Our target is the anti-sigma-B factor antagonist from Staphylococcus epidermidis: MNLNIETITHDDFYEVKVGGELDVYTVPELEEVLVPMRQEGTHDVHVNLANVSYMDSTGLGLFVGTLKALNQNDKNLYILGVSERIGRLFDITGLKDLMHVNEGTEVE

Our starting binder is a nanobody: QVQLQESGGGLVQAGGSLRLSCAASGYTEDIFLLGWYRQAPGKEREFVAAIINSGRTFYADSVKGRFTISRDNAKNTVYLQMNSLKPEDTAVYYCAAIQLRGYIVLAYWGQGTQVTVSS

Co-folded model of the target and the binder:
Amino acid sequence: MNLNIETITHDDFYEVKVGGELDVYTVPELEEVLVPMRQEGTHDVHVNLANVSYMDSTGLGLFVGTLKALNQNDKNLYILGVSERIGRLFDITGLKDLMHVNEGTEVE
Amino acid sequence: QVQLQESGGGLVQAGGSLRLSCAASGYTEDIFLLGWYRQAPGKEREFVAAIINSGRTFYADSVKGRFTISRDNAKNTVYLQMNSLKPEDTAVYYCAAIQLRGYIVLAYWGQGTQVTVSS
Repeated sequence: MNLNIETITHDDFYEVKVGGELDVYTVPELEEVLVPMRQEGTHDVHVNLANVSYMDSTGLGLFVGTLKALNQNDKNLYILGVSERIGRLFDITGLKDLMHVNEGTEVE
Repeated sequence: QVQLQESGGGLVQAGGSLRLSCAASGYTEDIFLLGWYRQAPGKEREFVAAIINSGRTFYADSVKGRFTISRDNAKNTVYLQMNSLKPEDTAVYYCAAIQLRGYIVLAYWGQGTQVTVSS
């Protein structure tokens, strides 16, 4: 099982579009993309999960680690395109507001 | 494991103040977040405020400017100072902790403390 990952560099943020399923087998692929960005600490990171059909707690753990690293450099993590079902994972752990999940960032 | 014990709830008139406390005990290493959530009868639990291990704070829009979260690391205690209380702040307030161990996210919740704001 592989992810489809597209990275787009904007002036103020990196955009990372993810497709497929996020679990223990695929999270390392996304982590390889996110680690350089979060360690660099020069941009906010926007992760678009619109084409993610499934995510478990391993995916959530990756995003917590990414948020922690970004916040060391006063940068933010935005999680966008999250379905209601996947969004409940953020809700039950209380992380929705810290990761700006589906916050009013307009795509246009 | 982490145990959370809230205190400081009660009945107060609108415009008044309360200070909630939450003491964390047990295995408190690797706690990333300590925070407060609330739930009014018939409503979903909602975020109120959080402080993470870097000291950065987060607030819901509905409480920003009225509530202040702070932490005493020596006592493993988080506080929520609630000023200018309104009847709509009436809820059970829950302390929460998030612990991160590798990719494992562990969430802990207290038993809750009732805050009632009368007009």

The site is mostly helical, with residues numbered sequentially along each chain rather than by an antibody scheme. The nanobody's CDR3 lies across target residues including E31, L60 and V64, while CDR1 meets V64, K68 and L98. CDR2 reaches the target's polar N71 and N76, and framework side chains rest against its G94, D97 and L98. Nothing here has been measured: every structure and outcome comes from a model that predicts structures.

We begin with I52F, in CDR2, and predicted affinity increases sharply. The isoleucine touches the target's N71, while phenylalanine keeps that contact and also reaches L67. Nearby, the binder's R56 gains a salt bridge to target D74 and a hydrogen bond to the backbone of K75. Binder F32 loses target L67, and binder I98 loses target T93, but the larger ring plausibly fills its space better and helps seat the loop. This becomes the running best.

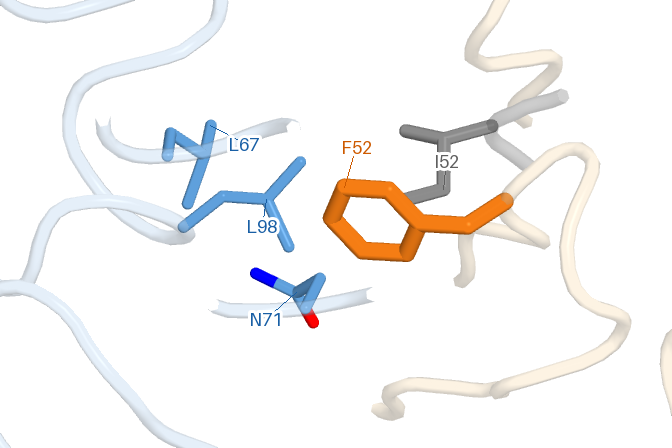
I52F is shown beside target L67, N71 and L98, with the old side chain in gray, the new one in orange and target residues in blue. Here and below, any dashes link polar atoms that lie close in one sampled model; the text counts only contacts that most of the models share.

The next candidate adds E29D/G55R/L100E and is less likely to bind, by the model. Binder positions 29 and 55 have no stable contact before or after. In CDR3, E100 still meets target V64 and forms a salt bridge with K68, while the binder's V105 slips off L60. A charge may be costly beside this hydrophobic surface even when paired, although we cannot separate the three replacements.

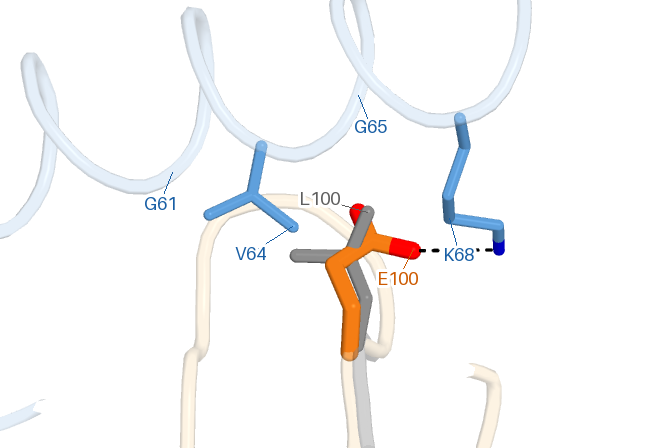
L100E is shown with target G61, V64, G65 and K68.

D30G/I31V/L34M, all in CDR1, is predicted to be tolerated. None of these residues, old or new, engages the target consistently, which fits the lack of change. The running best still carries only I52F.

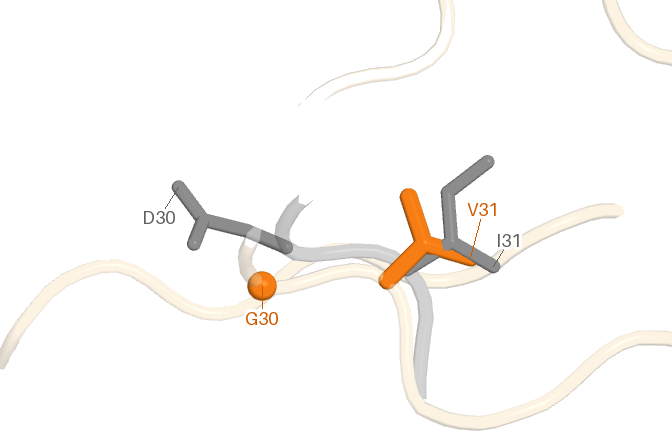
D30G/I31V is shown, with no target residue near enough to draw.

With T28L, predicted affinity holds steady. This CDR1 position makes no lasting contact as threonine or leucine, so the added hydrophobic surface finds no partner. The binder's V105 loses target L60, at no apparent cost, and we leave the replacement behind.

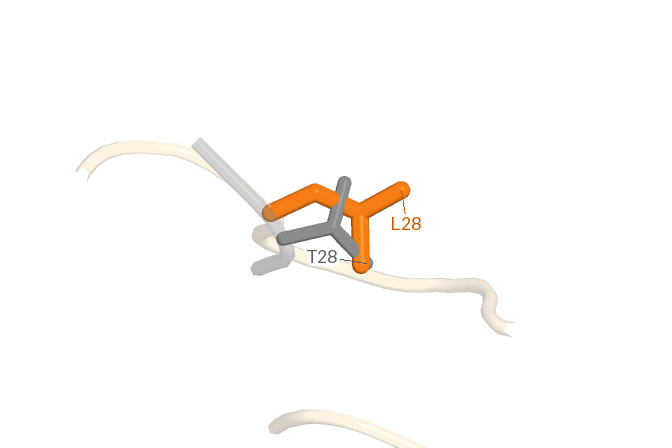
T28L is shown, with no target residue within drawing range.

V105T, in CDR3, is about as likely to bind as the running best, by the model. Valine lies against target L60, V64 and T93. Threonine keeps V64 and T93 but gives up L60, and the binder's Y103 loses target L62. The similar branched shape probably makes threonine an adequate substitute, but valine stays.

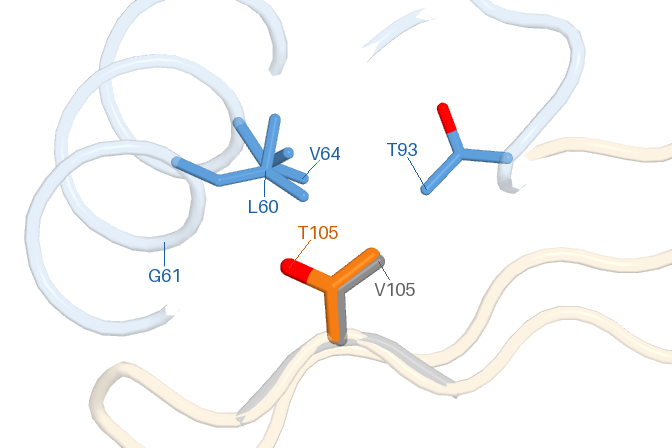
V105T is shown among target L60, G61, V64 and T93.

Now take D30G/I31V/L106T, which is predicted to be advantageous. None of these positions holds a stable contact in either form, and the binder's V105 loses target L60, so the contacts do not explain the gain. The CDR1 pair made no difference alongside L34M, which hints at L106T in CDR3, but that replacement is not tested alone. All three join I52F in the running best.

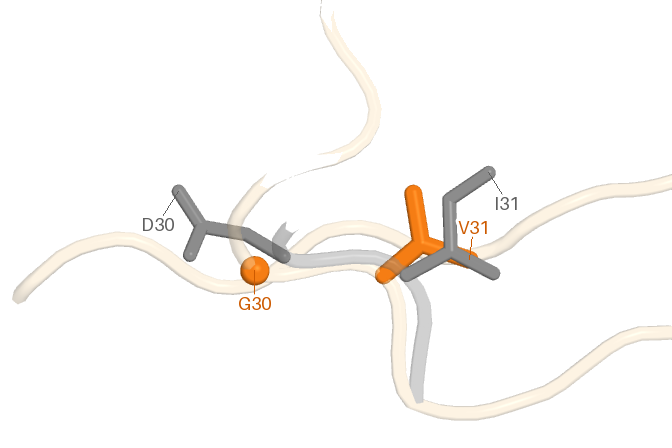
The D30G/I31V part of this candidate is shown, with no target residue close enough to include.

On that background, R56K/F58H/A107G makes predicted affinity decrease steeply. In CDR2, lysine keeps arginine's salt bridge to target D74 but loses the hydrogen bonds to N71, N76 and the K75 backbone. Histidine at binder position 58 retains target L98 and lets go of N71, while glycine in CDR3 removes a faint contact with target T93. The lost hydrogen bonds are a reasonable suspect, though the blame may be shared.

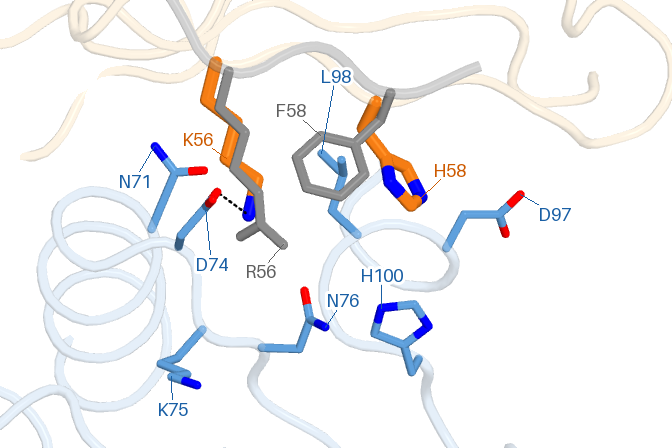
R56K/F58H is shown with target residues including N71, D74, K75, N76 and L98.

The replacement I98L, in the binder's CDR3, is predicted to be damaging. In the running best this isoleucine rests on target L95, and leucine does the same. The contacts offer no explanation, though the position of the side chain's branch may matter for fit or loop shape.

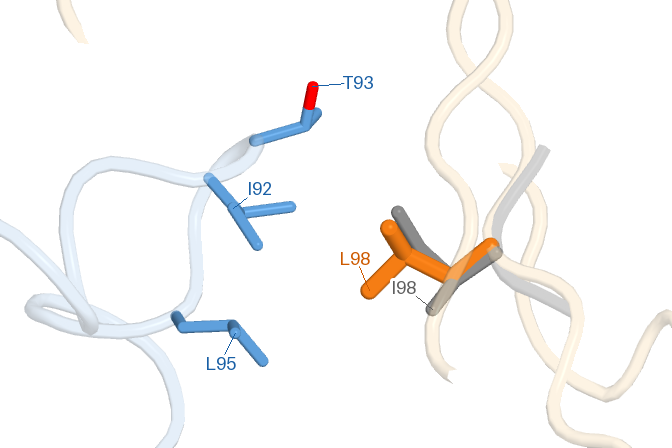
The binder's I98L is shown beside target I92, T93 and L95.

F58S leaves predicted affinity essentially unchanged. The CDR2 phenylalanine lies against target N71 and L98, whereas serine only grazes L98. An aromatic ring can apparently sit in an interface without contributing much. With nothing gained, the running best keeps F58.

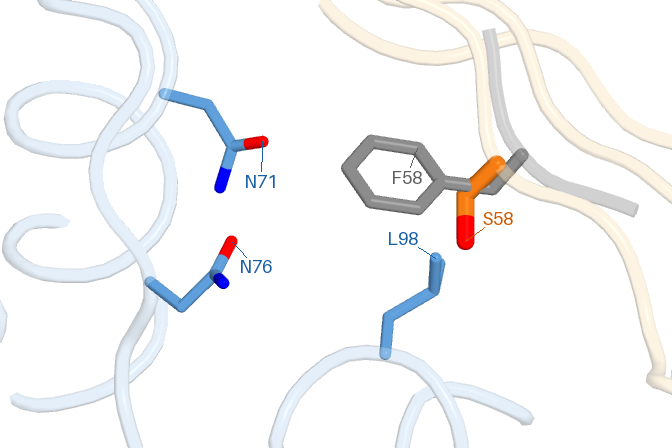
F58S is shown with target N71, N76 and L98.

Back in CDR3, L100G makes the nanobody less likely to bind, by the model. Leucine covers target V64, while glycine leaves it and just brushes K68. Glycine both removes hydrophobic surface and may loosen the loop. Together with the candidate containing L100E, this suggests a preference for a nonpolar side chain here.

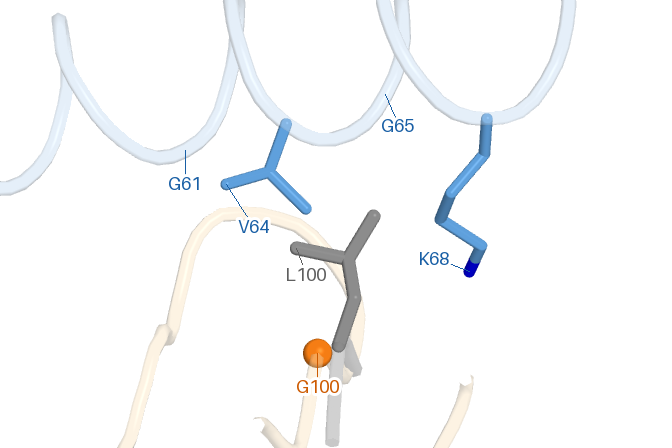
L100G is shown facing target G61, V64, G65 and K68.

R56L is predicted to be severely damaging. Leucine still touches target N71, but it cannot form arginine's salt bridge with D74 or its hydrogen bonds to N71, N76 and the K75 backbone. This corner of the target offers a carboxylate, amides and a backbone carbonyl, and a hydrocarbon side chain seems a poor partner for them.

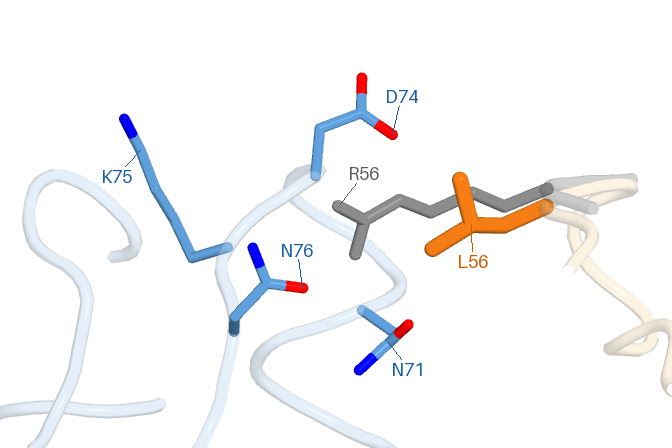
R56L is shown beside target N71, D74, K75 and N76.

With R56D at the same position, predicted affinity also decreases greatly. Aspartate loses the whole polar network and only skims target N71 and Q72. The disturbance spreads, as binder L33, F52 and I98 lose target L98, N71 and L95, respectively. A short, negative side chain probably fails to reach arginine's partners and may be repelled by target D74.

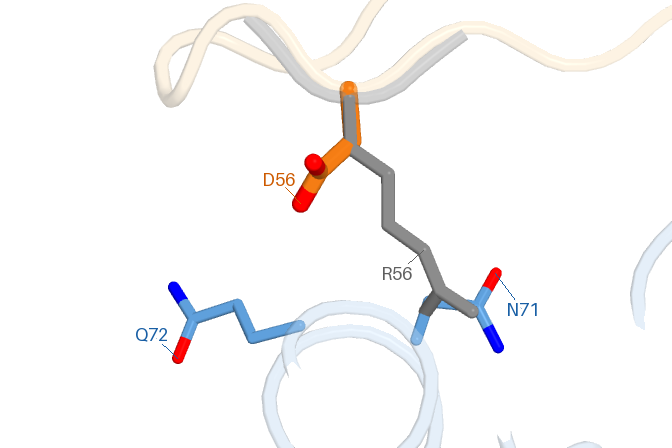
R56D is shown near target N71 and Q72, with the old binder superimposed on the new pose.

Our next candidate, A107F in CDR3, is less likely to bind, by the model. Alanine scarcely reaches target T93. Phenylalanine settles against T93 and L95, but the binder's I98 loses its own hold on L95. The ring may be displacing a better-fitting neighbor, so new contacts need not amount to a net gain.

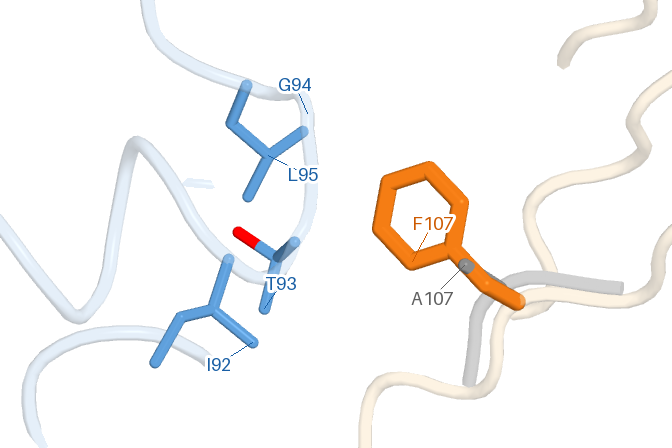
A107F is shown with target I92, T93, G94 and L95.

F52H/F58N/Y103K is predicted to be highly damaging. The model cannot place this nanobody reliably, so we can discuss only what is removed. Binder F52 lay against target L67 and N71, and F58 against N71 and L98. In CDR3, Y103 spanned target V27, E31, T58, G61 and L62 and hydrogen-bonded to E31. Exchanging all these rings for more polar groups may sacrifice too much packing.

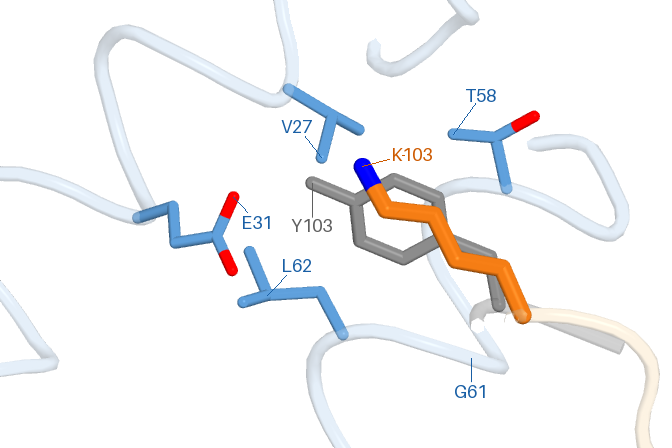
Y103K is shown with target V27, E31, T58, G61 and L62.

When R56K is made alone, predicted affinity decreases. Lysine preserves the salt bridge to target D74 and still touches N71, but arginine's hydrogen bonds are gone. The penalty is smaller than with leucine or aspartate, suggesting that positive charge does part of the job and the branched guanidinium group does the rest. It is also smaller than with R56K/F58H/A107G, so the accompanying replacements probably added to that loss.

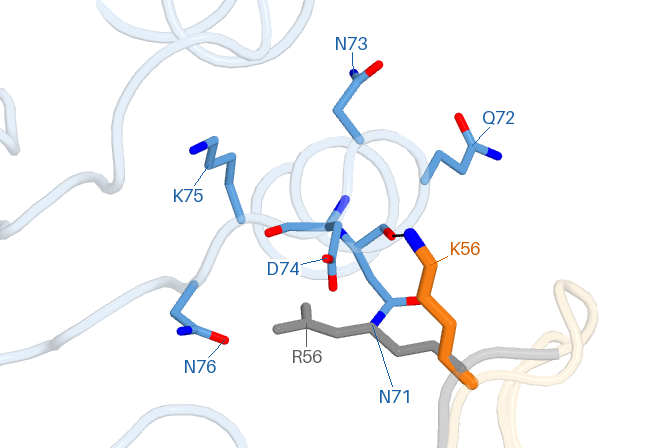
R56K is shown along the target stretch from N71 to N76.

The candidate R56Y/Y103F/V105T is far less likely to bind, by the model. No dependable binding arrangement emerges, so there are no new contacts to read. Chemically, binder position 56 loses the charge that paired with target D74, and position 103 loses the hydroxyl suited to target E31. V105T was tolerated on an earlier background, which points toward the other two without telling us their shares.

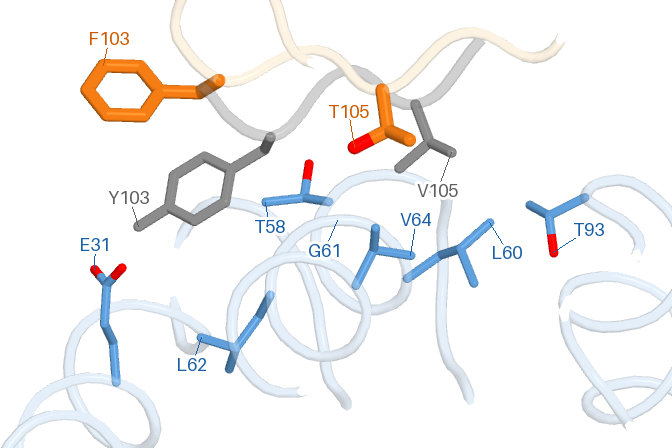
Y103F/V105T is shown overlaid on the earlier design's pose, with target residues including E31, T58, L60, V64 and T93.

L33I/R56Q/Y103H brings a large decrease in predicted affinity. In CDR1, isoleucine maintains leucine's contact with target L98. Glutamine keeps a hydrogen bond to target N71 but loses D74, K75 and N76, and histidine makes only glancing contact with E31 and G61. Weakening the CDR2 and CDR3 contacts together plausibly accounts for the size of the drop.

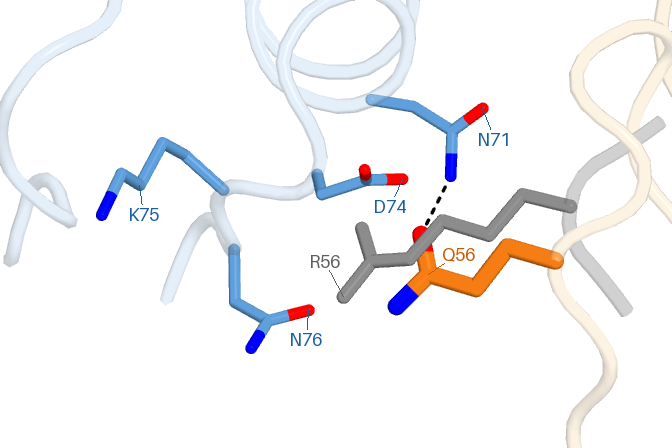
R56Q is shown beside target N71, D74, K75 and N76.

L33I/F58S/Y103T is predicted to be damaging. Isoleucine again holds target L98, serine hardly reaches it, and threonine reduces tyrosine's broad footprint to a light touch on target G61. Because F58S alone was tolerated, the missing tyrosine is the likeliest cause, though it is not isolated. The binder's R56 is intact here, which may be why the loss is less severe than in the previous candidate.

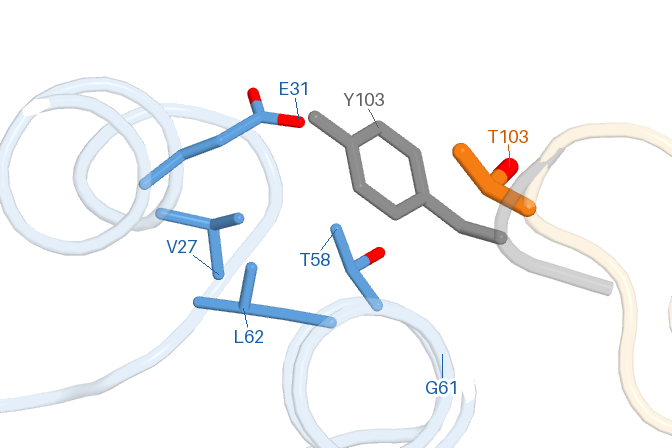
Y103T is shown with target V27, E31, T58, G61 and L62.

With F32Y, in CDR1, predicted affinity decreases sharply. Both rings lie against target V64 and K68, and binder L100 and V105 even pick up target G61 and L60, respectively. The contacts do not account for this result. One possibility is that the added hydroxyl is crowded or buried without a hydrogen-bonding partner.

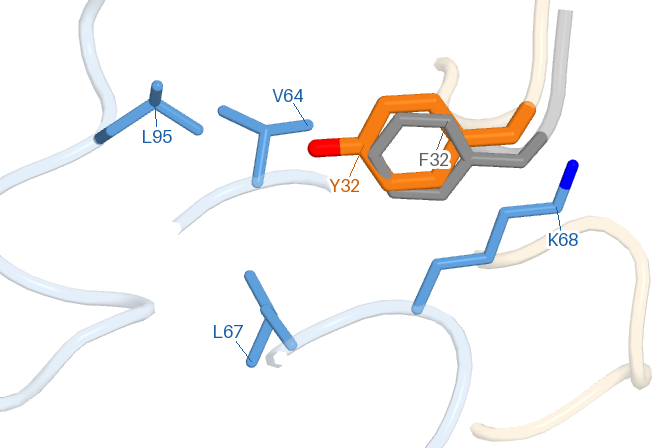
F32Y is shown among target V64, L67, K68 and L95.

The best design overall carries D30G/I31V/I52F/L106T. The model places it confidently and finds it far more likely to bind than the starting nanobody.

Its sequence is: QVQLQESGGGLVQAGGSLRLSCAASGYTEGVFLLGWYRQAPGKEREFVAAIFNSGRTFYADSVKGRFTISRDNAKNTVYLQMNSLKPEDTAVYYCAAIQLRGYIVTAYWGQGTQVTVSS

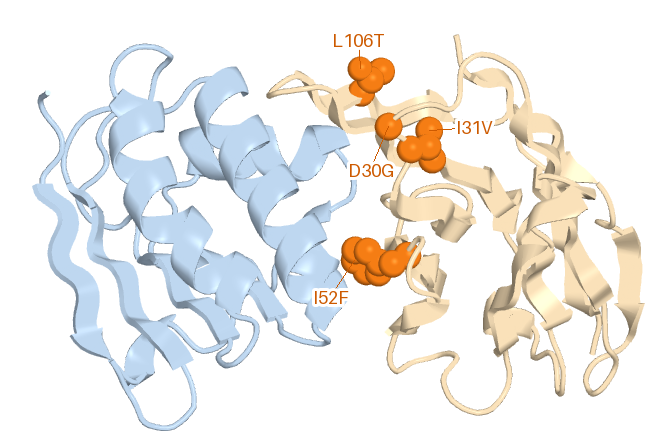
The whole final complex is shown with the target in pale blue, the binder in pale orange and the side chains that differ from the start as orange spheres.

So what does this target want from a binder? In CDR2, the predictions favor phenylalanine at position 52, against target L67 and N71, and arginine at 56, pairing with target D74 and hydrogen-bonding to N71, N76 and the K75 backbone. Around target V64 they favor the binder's nonpolar F32 and L100. Near target L95 they favor isoleucine at binder position 98, with a small alanine at 107. The binder's Y103 also appears worth keeping for its broad packing and hydrogen bond to target E31, although that evidence comes only from combined replacements. Framework Y37 and F47 contact the target too, but are never varied.

The predictions leave room for change at binder positions 28, 58 and 105, and they favor G30, V31 and T106 as a set, for reasons the contacts do not reveal. They argue against replacing the binder's R56, even with lysine, against adding a hydroxyl to F32, against stripping the side chain from position 100, and against crowding position 107 with a ring.